Minibinder design against an Achromobacter amidohydrolase family protein

Target sequence: GVAVADDDVADTELTRLHDAGVRGVRVNLESTGASDAAAVSRALSAWAGRLAGQGWHIQVYASLDAIASAAPTLARLPVPVVLDHFAMIPAQLALDDPRVLQVLDLVGSGAAYVKLSASYRISTAPHDGGEAQRITALTRAFIDRNPDRALWASDWPHTNREPGKLPTEISAYRDVPADRLVREIGSWLPDAALQRQVLAANPAALYGF

Starting binder: MEADLVMAGDFTEAAEELMKENGIDLNDPEYQELERAFKELLGEEEFKKARGSIADLFLSPKSR

Predicted structure:
């Protein structure tokens, strides 16, 4: 599992999460002040220092601009990095865009994993013709750079809120049927060996099991 | 949740308690359909390795 945690979370709580199987901390670079590269670098380095040597990773949820700006820091962290939701690369963005190339380089070097998840977060029409083809092409670009650094996730459950609160942003898009996710996987990962690598072997390596 | 896959097919009591604290219900029909579909896609052995990714659980630890 992955935790959303404030930077002042107690070490005892991290231990409790670890015992429950949590191995990642989700960091939102936008809330850290993405326009202040030094502040972002300090926040990422502080988390990496707390997590180093414990089998934990940092999961980054941020805009493509924020990820690209942080790429030099992300490349040097002493823990694995996971870029959520296709690194938030919009489906219509050209694959030779400099920011896309920076993300592809992070994955290609092995410094970061990319999570191939939640196509509806990078496209308003992720299953329609041209956009579906663009998302598949983006997936293939990641795989071609490093098939050992791709992950998949369902984005379920669609809540990032404290217990007892309804997810307001996600509720309008929560109808994501399982058969649609299976079809996406078939399109993105066209053979069974690649599917097993991305769905099972790569997460096993990241989580150490 | 991927760490729960080390436990071979079942979540630990600690993981179940943490899920309950965060309002996550694995009896939810939507989750059960995901589980069924991915067992069919991957087979039981590989499904156990993938289970955490299928759930994609994000947990909010309590502040101290």

All structures and binding effects described here are computed, and however plausible they look, none has been measured.

Trial 1. E21->V + L26->I + E33->A. In the starting design, the first template, binder E21 forms a salt bridge with target R16, L26 packs on target W156, and E33 grazes target A178. The set is predicted to impair binding, and the template stays. The variant has no reliable pose, so its contacts cannot be read. Valine cannot keep the salt bridge, which may be part of the cost.

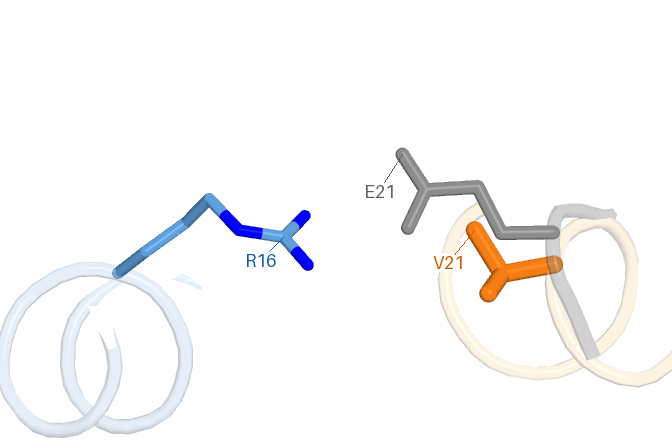
E21->V near target R16, with the variant laid onto the template's pose; close-ups show the old side chain in gray, the new one in orange and target residues in blue. Dashes in these pictures mark polar contacts in a single prediction; some don't hold up in repeat predictions, and the text doesn't count them.

Trial 2. L34->E + L41->R. Both leucines are in the binder's second helix, L34 against target W156 and A178, and L41 just reaching target V182, I185, Q195 and L199. Computed binding goes down and neither substitution is kept. No dependable pose emerges. Charges probably suit this largely nonpolar surface poorly, since burying them means stripping away their water.

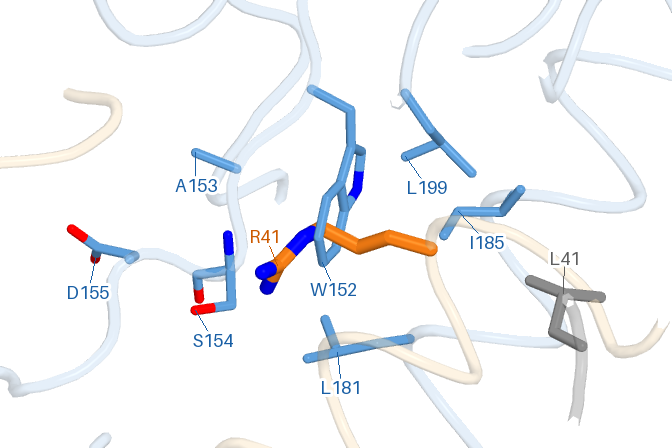
L41->R near target W152, L181, I185 and L199, with the variant laid onto the template's pose.

Trial 3. K49->F + P61->L. K49, in the binder's third helix, rests on target A200, and P61, in its tail, on target A5, V9 and E13. The pair is inferior by the score and is dropped. The binder cannot be placed with confidence, so no contacts explain the result.

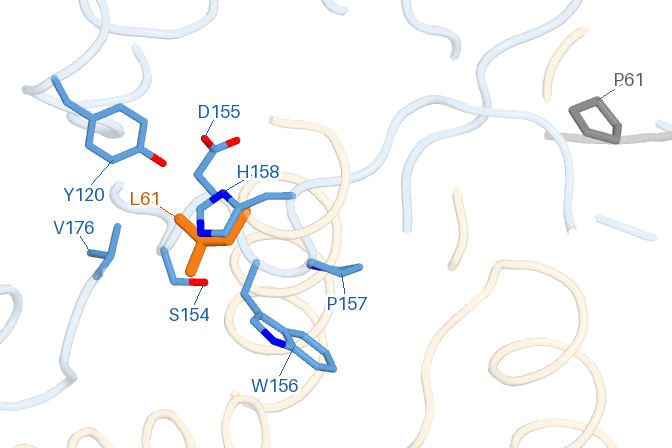
P61->L near target D155, W156, P157 and H158, with the variant laid onto the template's pose.

Trial 4. L41->M + F58->K. Binder L41 only skims the target patch around V182, while F58, in the tail, packs on target V2, R26 and Q59. The modelled interface improves greatly, and this variant becomes the template. M41 packs on target V182, I185 and L199, and K58 keeps the R26 contact while adding a salt bridge to target D155. The pose shifts: binder M1 reaches target V25 and W47, and binder E2 pairs backbones with target R26, while the tail loses its backbone bonds to target V2. Flexible methionine may fill the patch better and lysine may suit the charged site, but their shares cannot be separated.

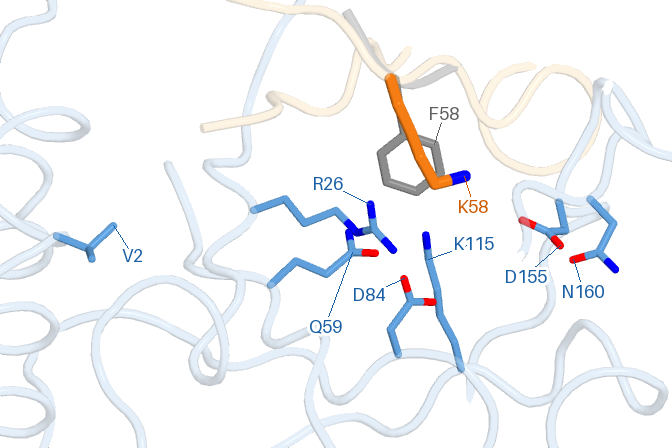
F58->K among target V2, R26, Q59, K115 and D155.

Trial 5. D4->E + M7->L. In the binder's strand, D4 pairs backbones with target R23 and G24 and hydrogen-bonds to target H57 and Q59, while M7 brushes target A20. Predicted binding is weaker, so the template stands. E4 keeps those bonds and adds a salt bridge with target K115, and L7 remains marginal. The contacts do not account for the decline.

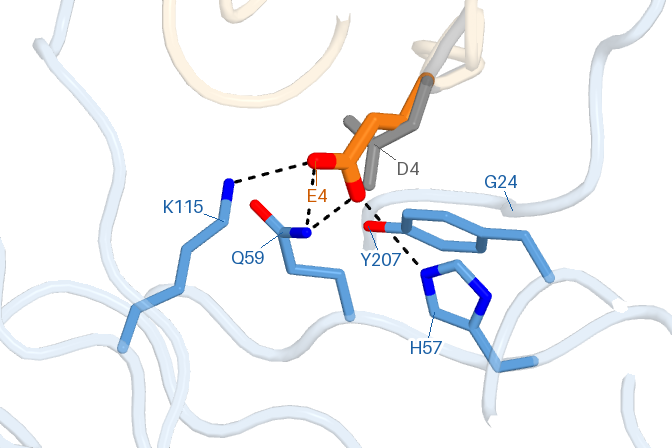
D4->E beside target G24, H57, Q59 and K115.

Trial 6. A3->I + D4->E + L57->A. Binder A3 lightly touches target V22 and G24, D4 bonds to target R23, G24, H57 and Q59, and L57 packs on target W156. The modelled interface deteriorates sharply, and the set is discarded. In a shifted pose, I3 packs on target V25 and W47, E4 makes backbone bonds and a salt bridge with target R26, and binder V6 takes over the pairing with R23 and G24. A57 has no lasting contact, so uncovering the tryptophan is one plausible cost.

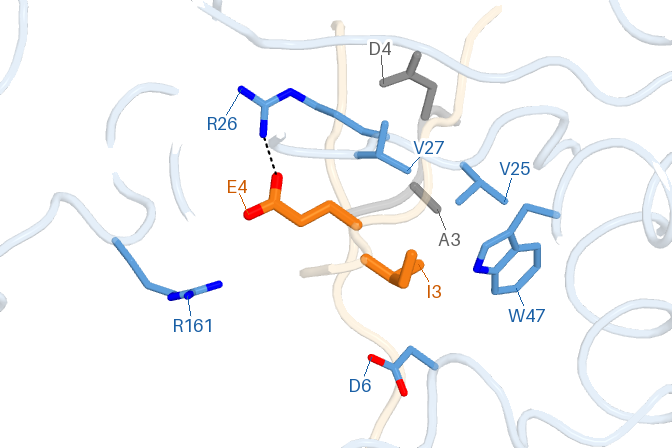
D4->E and A3->I near target V25, R26 and W47, with the old binder laid onto the new pose.

Trial 7. M1->N + D25->Y + S53->Y. Binder M1 packs on target V25 and W47, and D25 grazes target W156. S53 packs on target W152 and hydrogen-bonds to the backbones of W152 and S154. Computed binding goes down steeply, leaving the template unchanged. N1 loses its hold, Y25 remains peripheral, and Y53 lies on target L151, P203 and Y207 in a shifted pose. Tyrosine is probably too large to make serine's close backbone bonds, and asparagine is a poor partner for nonpolar side chains.

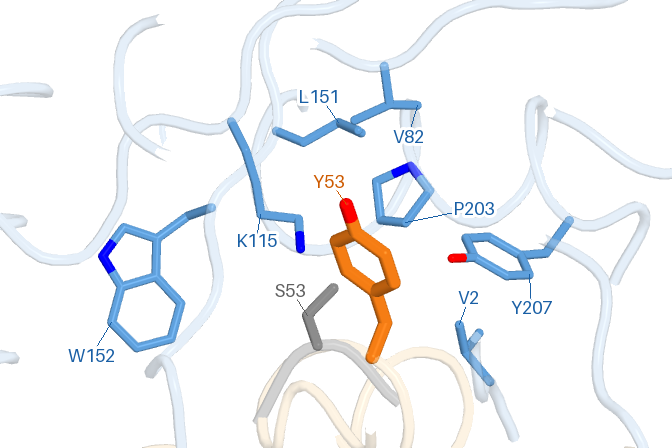
S53->Y near target L151, W152, P203 and Y207.

Trial 8. A3->I + L57->A. Binder A3 again starts at the edge of target V22 and G24, and L57 on target W156. The pair is far inferior by the score and is not kept. I3 packs on target A3, A57 only brushes target W156 and P157, and binder M1 leaves target V25 and W47. As in trial 6, alanine seems too short to cover W156, though both trials also include A3->I.

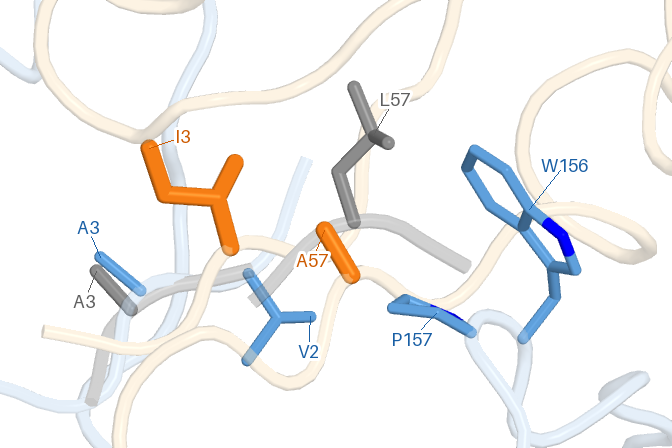
A3->I and L57->A with target A3, W156 and P157, the old binder laid onto the new pose.

Trial 9. A8->G + L42->F. Binder A8, just past the strand, packs on target F209, and L42, in the second helix, on target L199. The pair is predicted to impair binding, and the template is retained. G8 makes no stable contact, and F42 lies on target V182, I185 and Q195. The pose shifts, giving binder R36 a salt bridge with target D179 but taking binder M1 off target V25 and W47. The larger ring may displace the helix, or glycine may loosen the loop.

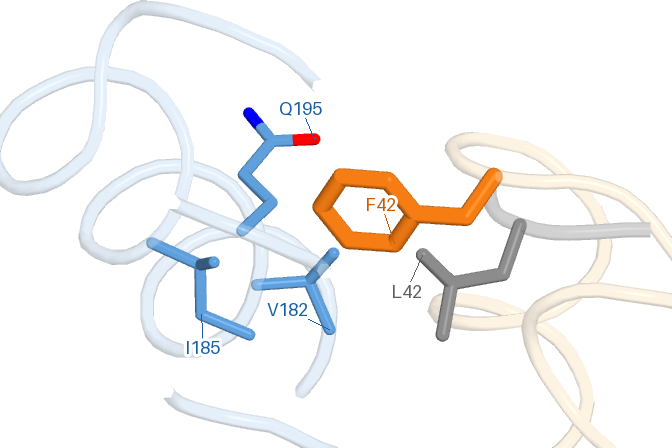
L42->F against target V182, I185 and Q195, with the old binder laid onto the new pose.

Trial 10. A55->F + D56->K. Binder A55 skims target S154 and W156. D56 forms a salt bridge with target K115, packs on A153 and D155, and hydrogen-bonds to the D155 backbone despite their like charges. Predicted binding is much weaker, and the pair is dropped. F55 packs on target W156, while K56 makes a salt bridge with D155 and a backbone bond with W156. These apparently fail to replace what the aspartate provides, although the added bulk at 55 could also contribute.

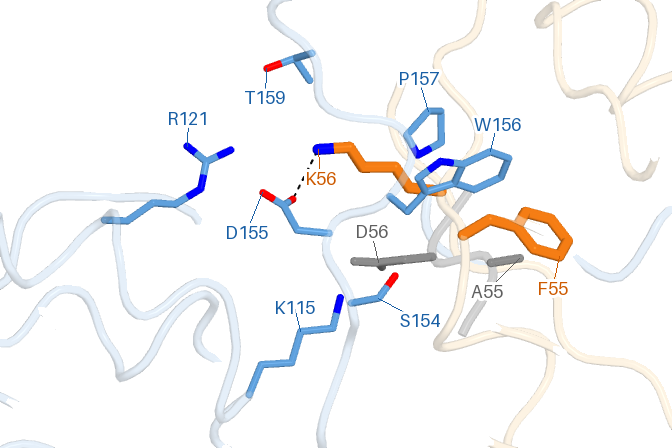
D56->K and A55->F near target K115, D155 and W156.

Trial 11. D56->R + K62->R. Binder D56 is paired with target K115, and K62, in the tail, lies near the like charge of target R16. Computed binding falls a long way, so the template stays. R56 forms salt bridges with target D84 and D155 but sits close to the positive target R26, and R62 grazes target V2. Together with trial 10, this suggests that a short acidic side chain fits position 56 better than a long basic one, even with target acids nearby.

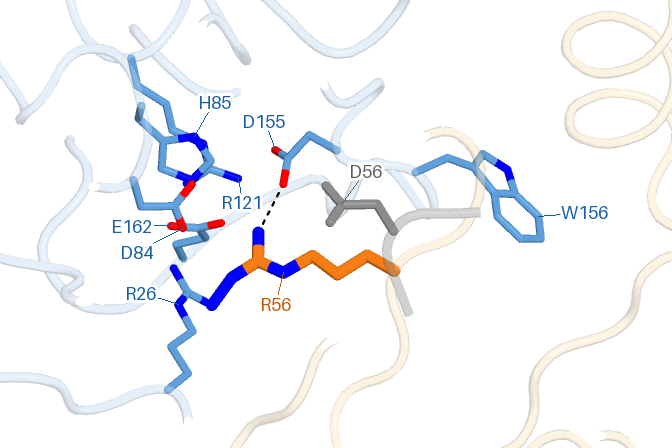
D56->R among target R26, D84, D155 and W156.

Trial 12. M1->K + R64->H. At the binder's two ends, M1 packs on target V25 and W47, and R64 lightly touches target D8 and A10. The modelled interface deteriorates, and neither substitution is carried forward. K1 only brushes target V4, H64 has no persistent contact, and the binder's strand loses backbone bonds to target G21 and R23. As in trial 7, a polar first residue may anchor the strand less well.

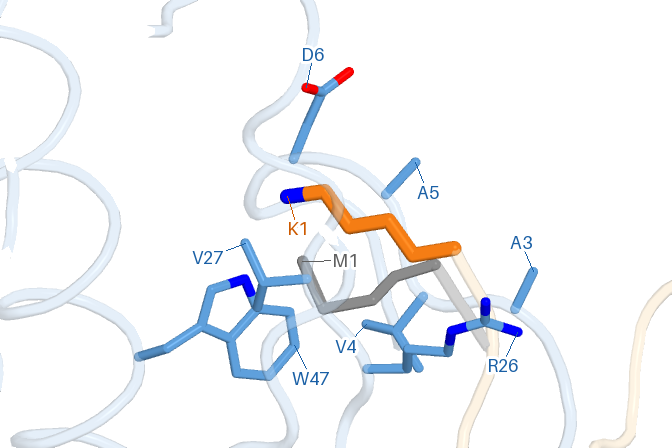
M1->K near target V4, V27 and W47.

Trial 13. L5->I + L42->I. L5, in the binder's strand, packs on target G21 and V22, and binder L42 on target L199. By the score the variant is far inferior, and the template holds. Both isoleucines make only glancing contacts, I5 with target G1, V2 and V22, and I42 with target R196 and L199. Binder F38 also loses target V182. Isoleucine branches closer to the backbone than leucine, so shape probably matters at one or both sites.

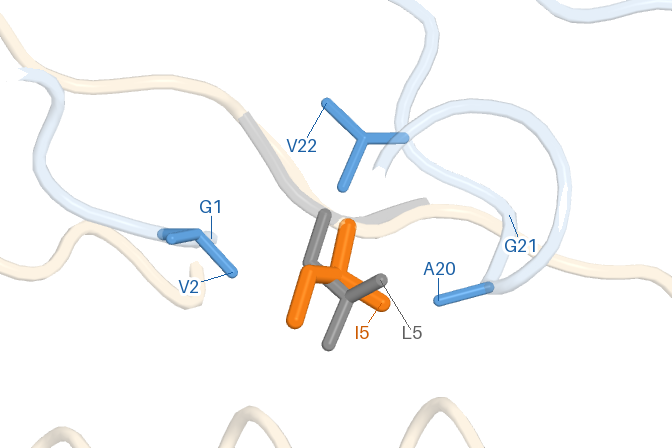
L5->I beside target G1, V2, G21 and V22.

Trial 14. A50->P + S63->L. A50, in the binder's third helix, packs on target L199, and S63, in the tail, grazes target D8. The pair is predicted to impair binding severely and is discarded. No trustworthy pose is found. Proline lacks the backbone NH needed within a helix, so distortion of that helix is a reasonable guess.

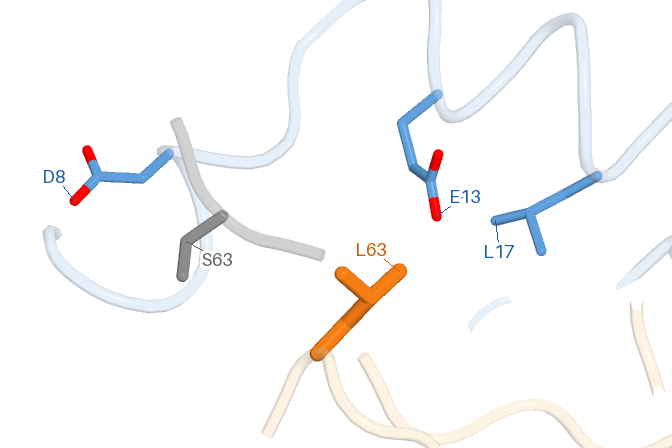
S63->L near target D8, E13 and L17, with the variant laid onto the template's pose.

Trial 15. A3->I + D4->E + G52->A. Binder A3 skims target V22 and G24, D4 bonds to target R23, G24, H57 and Q59, and G52, in the third helix, has no steady partner. Predicted binding is stronger, and the variant becomes the template. A52 packs on target Y207, whereas I3 only brushes target V25 and R26, and E4 target G24. Alanine may help by adding packing and steadying the helix, though it is not tested alone. The other two substitutions also appear in trial 6, which strengthens the suspicion that L57->A is the liability there.

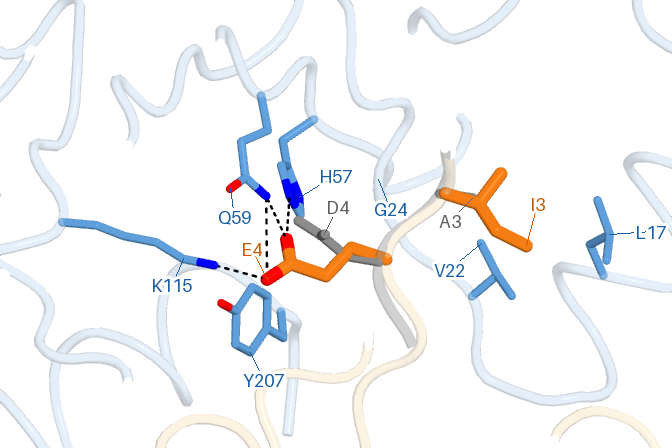
D4->E and A3->I near target V22, G24, H57 and Q59.

Trial 16. M7->L + E46->D. M7, in the binder's strand, has no stable contact in this template, and E46, in the third helix, just reaches target R196 and A200. Computed binding goes up, and both substitutions enter the template. L7 packs on target G21 and V22, while D46 forms a salt bridge with R196 and packs on A200. These gains seem to outweigh the loss of the salt bridge between binder E21 and target R16. L7 is marginal in trial 5, so its value may depend on the surrounding sequence.

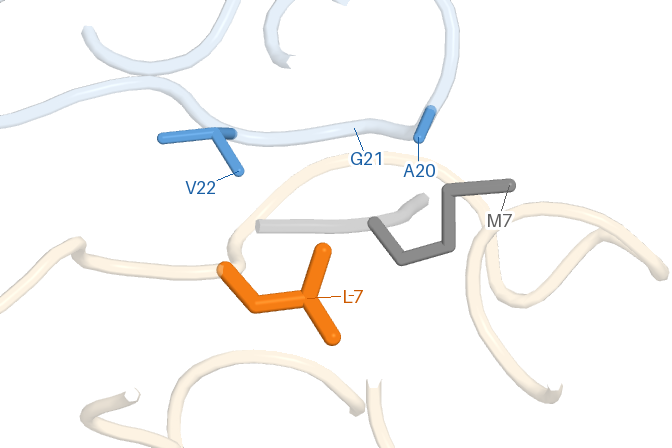
M7->L beside target A20, G21 and V22, with the old binder laid onto the new pose.

Trial 17. L7->D + A8->F + L42->E. Binder L7 packs on target G21 and V22, and A8 pairs backbones with G21 and rests on target R23 and Y207. L42 packs on target L199, and its backbone bonds to target R196. The modelled interface deteriorates badly, so the template is kept. The variant has no reliable pose. Acids at two nonpolar contacts and a bulky ring in place of alanine could each be responsible.

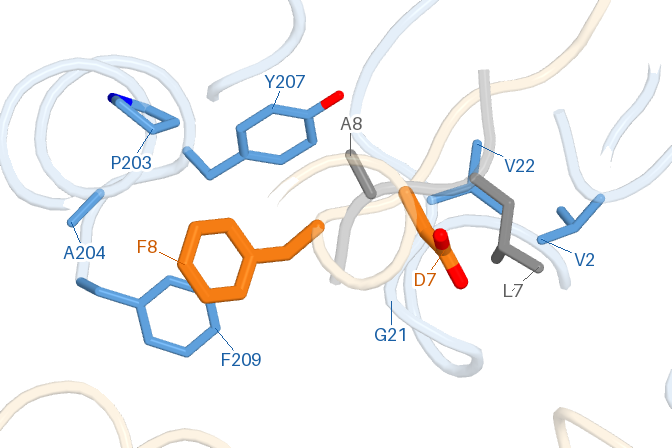
A8->F and L7->D near target G21, V22, Y207 and F209, with the variant laid onto the template's pose.

The best design is that of trial 16, carrying A3->I + D4->E + M7->L + L41->M + E46->D + G52->A + F58->K. It is far superior to the start by the score, and its interface is predicted with confidence.

Final binder: MEIELVLAGDFTEAAEELMKENGIDLNDPEYQELERAFKEMLGEEDFKKARASIADLKLSPKSR

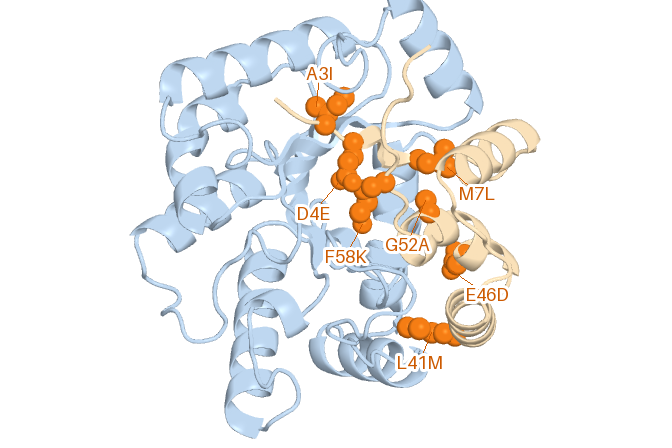
The whole final complex, with the target in pale blue, the binder in pale orange and side chains that differ from the start as orange spheres.

For this target, the predictions favor a binder strand that pairs backbones along target G21 to R26, flanked by nonpolar side chains. In the final model, binder M1 packs on target V27, T32 and A43, I3 on V25 and W47, and L5 and L7 on V22, while E4 forms a salt bridge with R26. They also favor covering target W156, with binder I24, L26, Y31, L34 and L57, and placing nonpolar F38, M41 and L42 on the target patch of W152, V182, I185 and L199.

Elsewhere the favored side chains are mostly compact: binder A52 on target Y207, S53 bonded to the backbones of target W152 and S154, and aspartates at 46 and 56 paired with target R196 and K115. Binder K58 rests on target R26.

The predictions argue against charges at binder 7, 34, 41 and 42, a polar residue at 1, isoleucine at 5 or 42, proline at 50, tyrosine at 53, a base at 56 and alanine at 57. Every trial combines substitutions, so each of these preferences is an inference.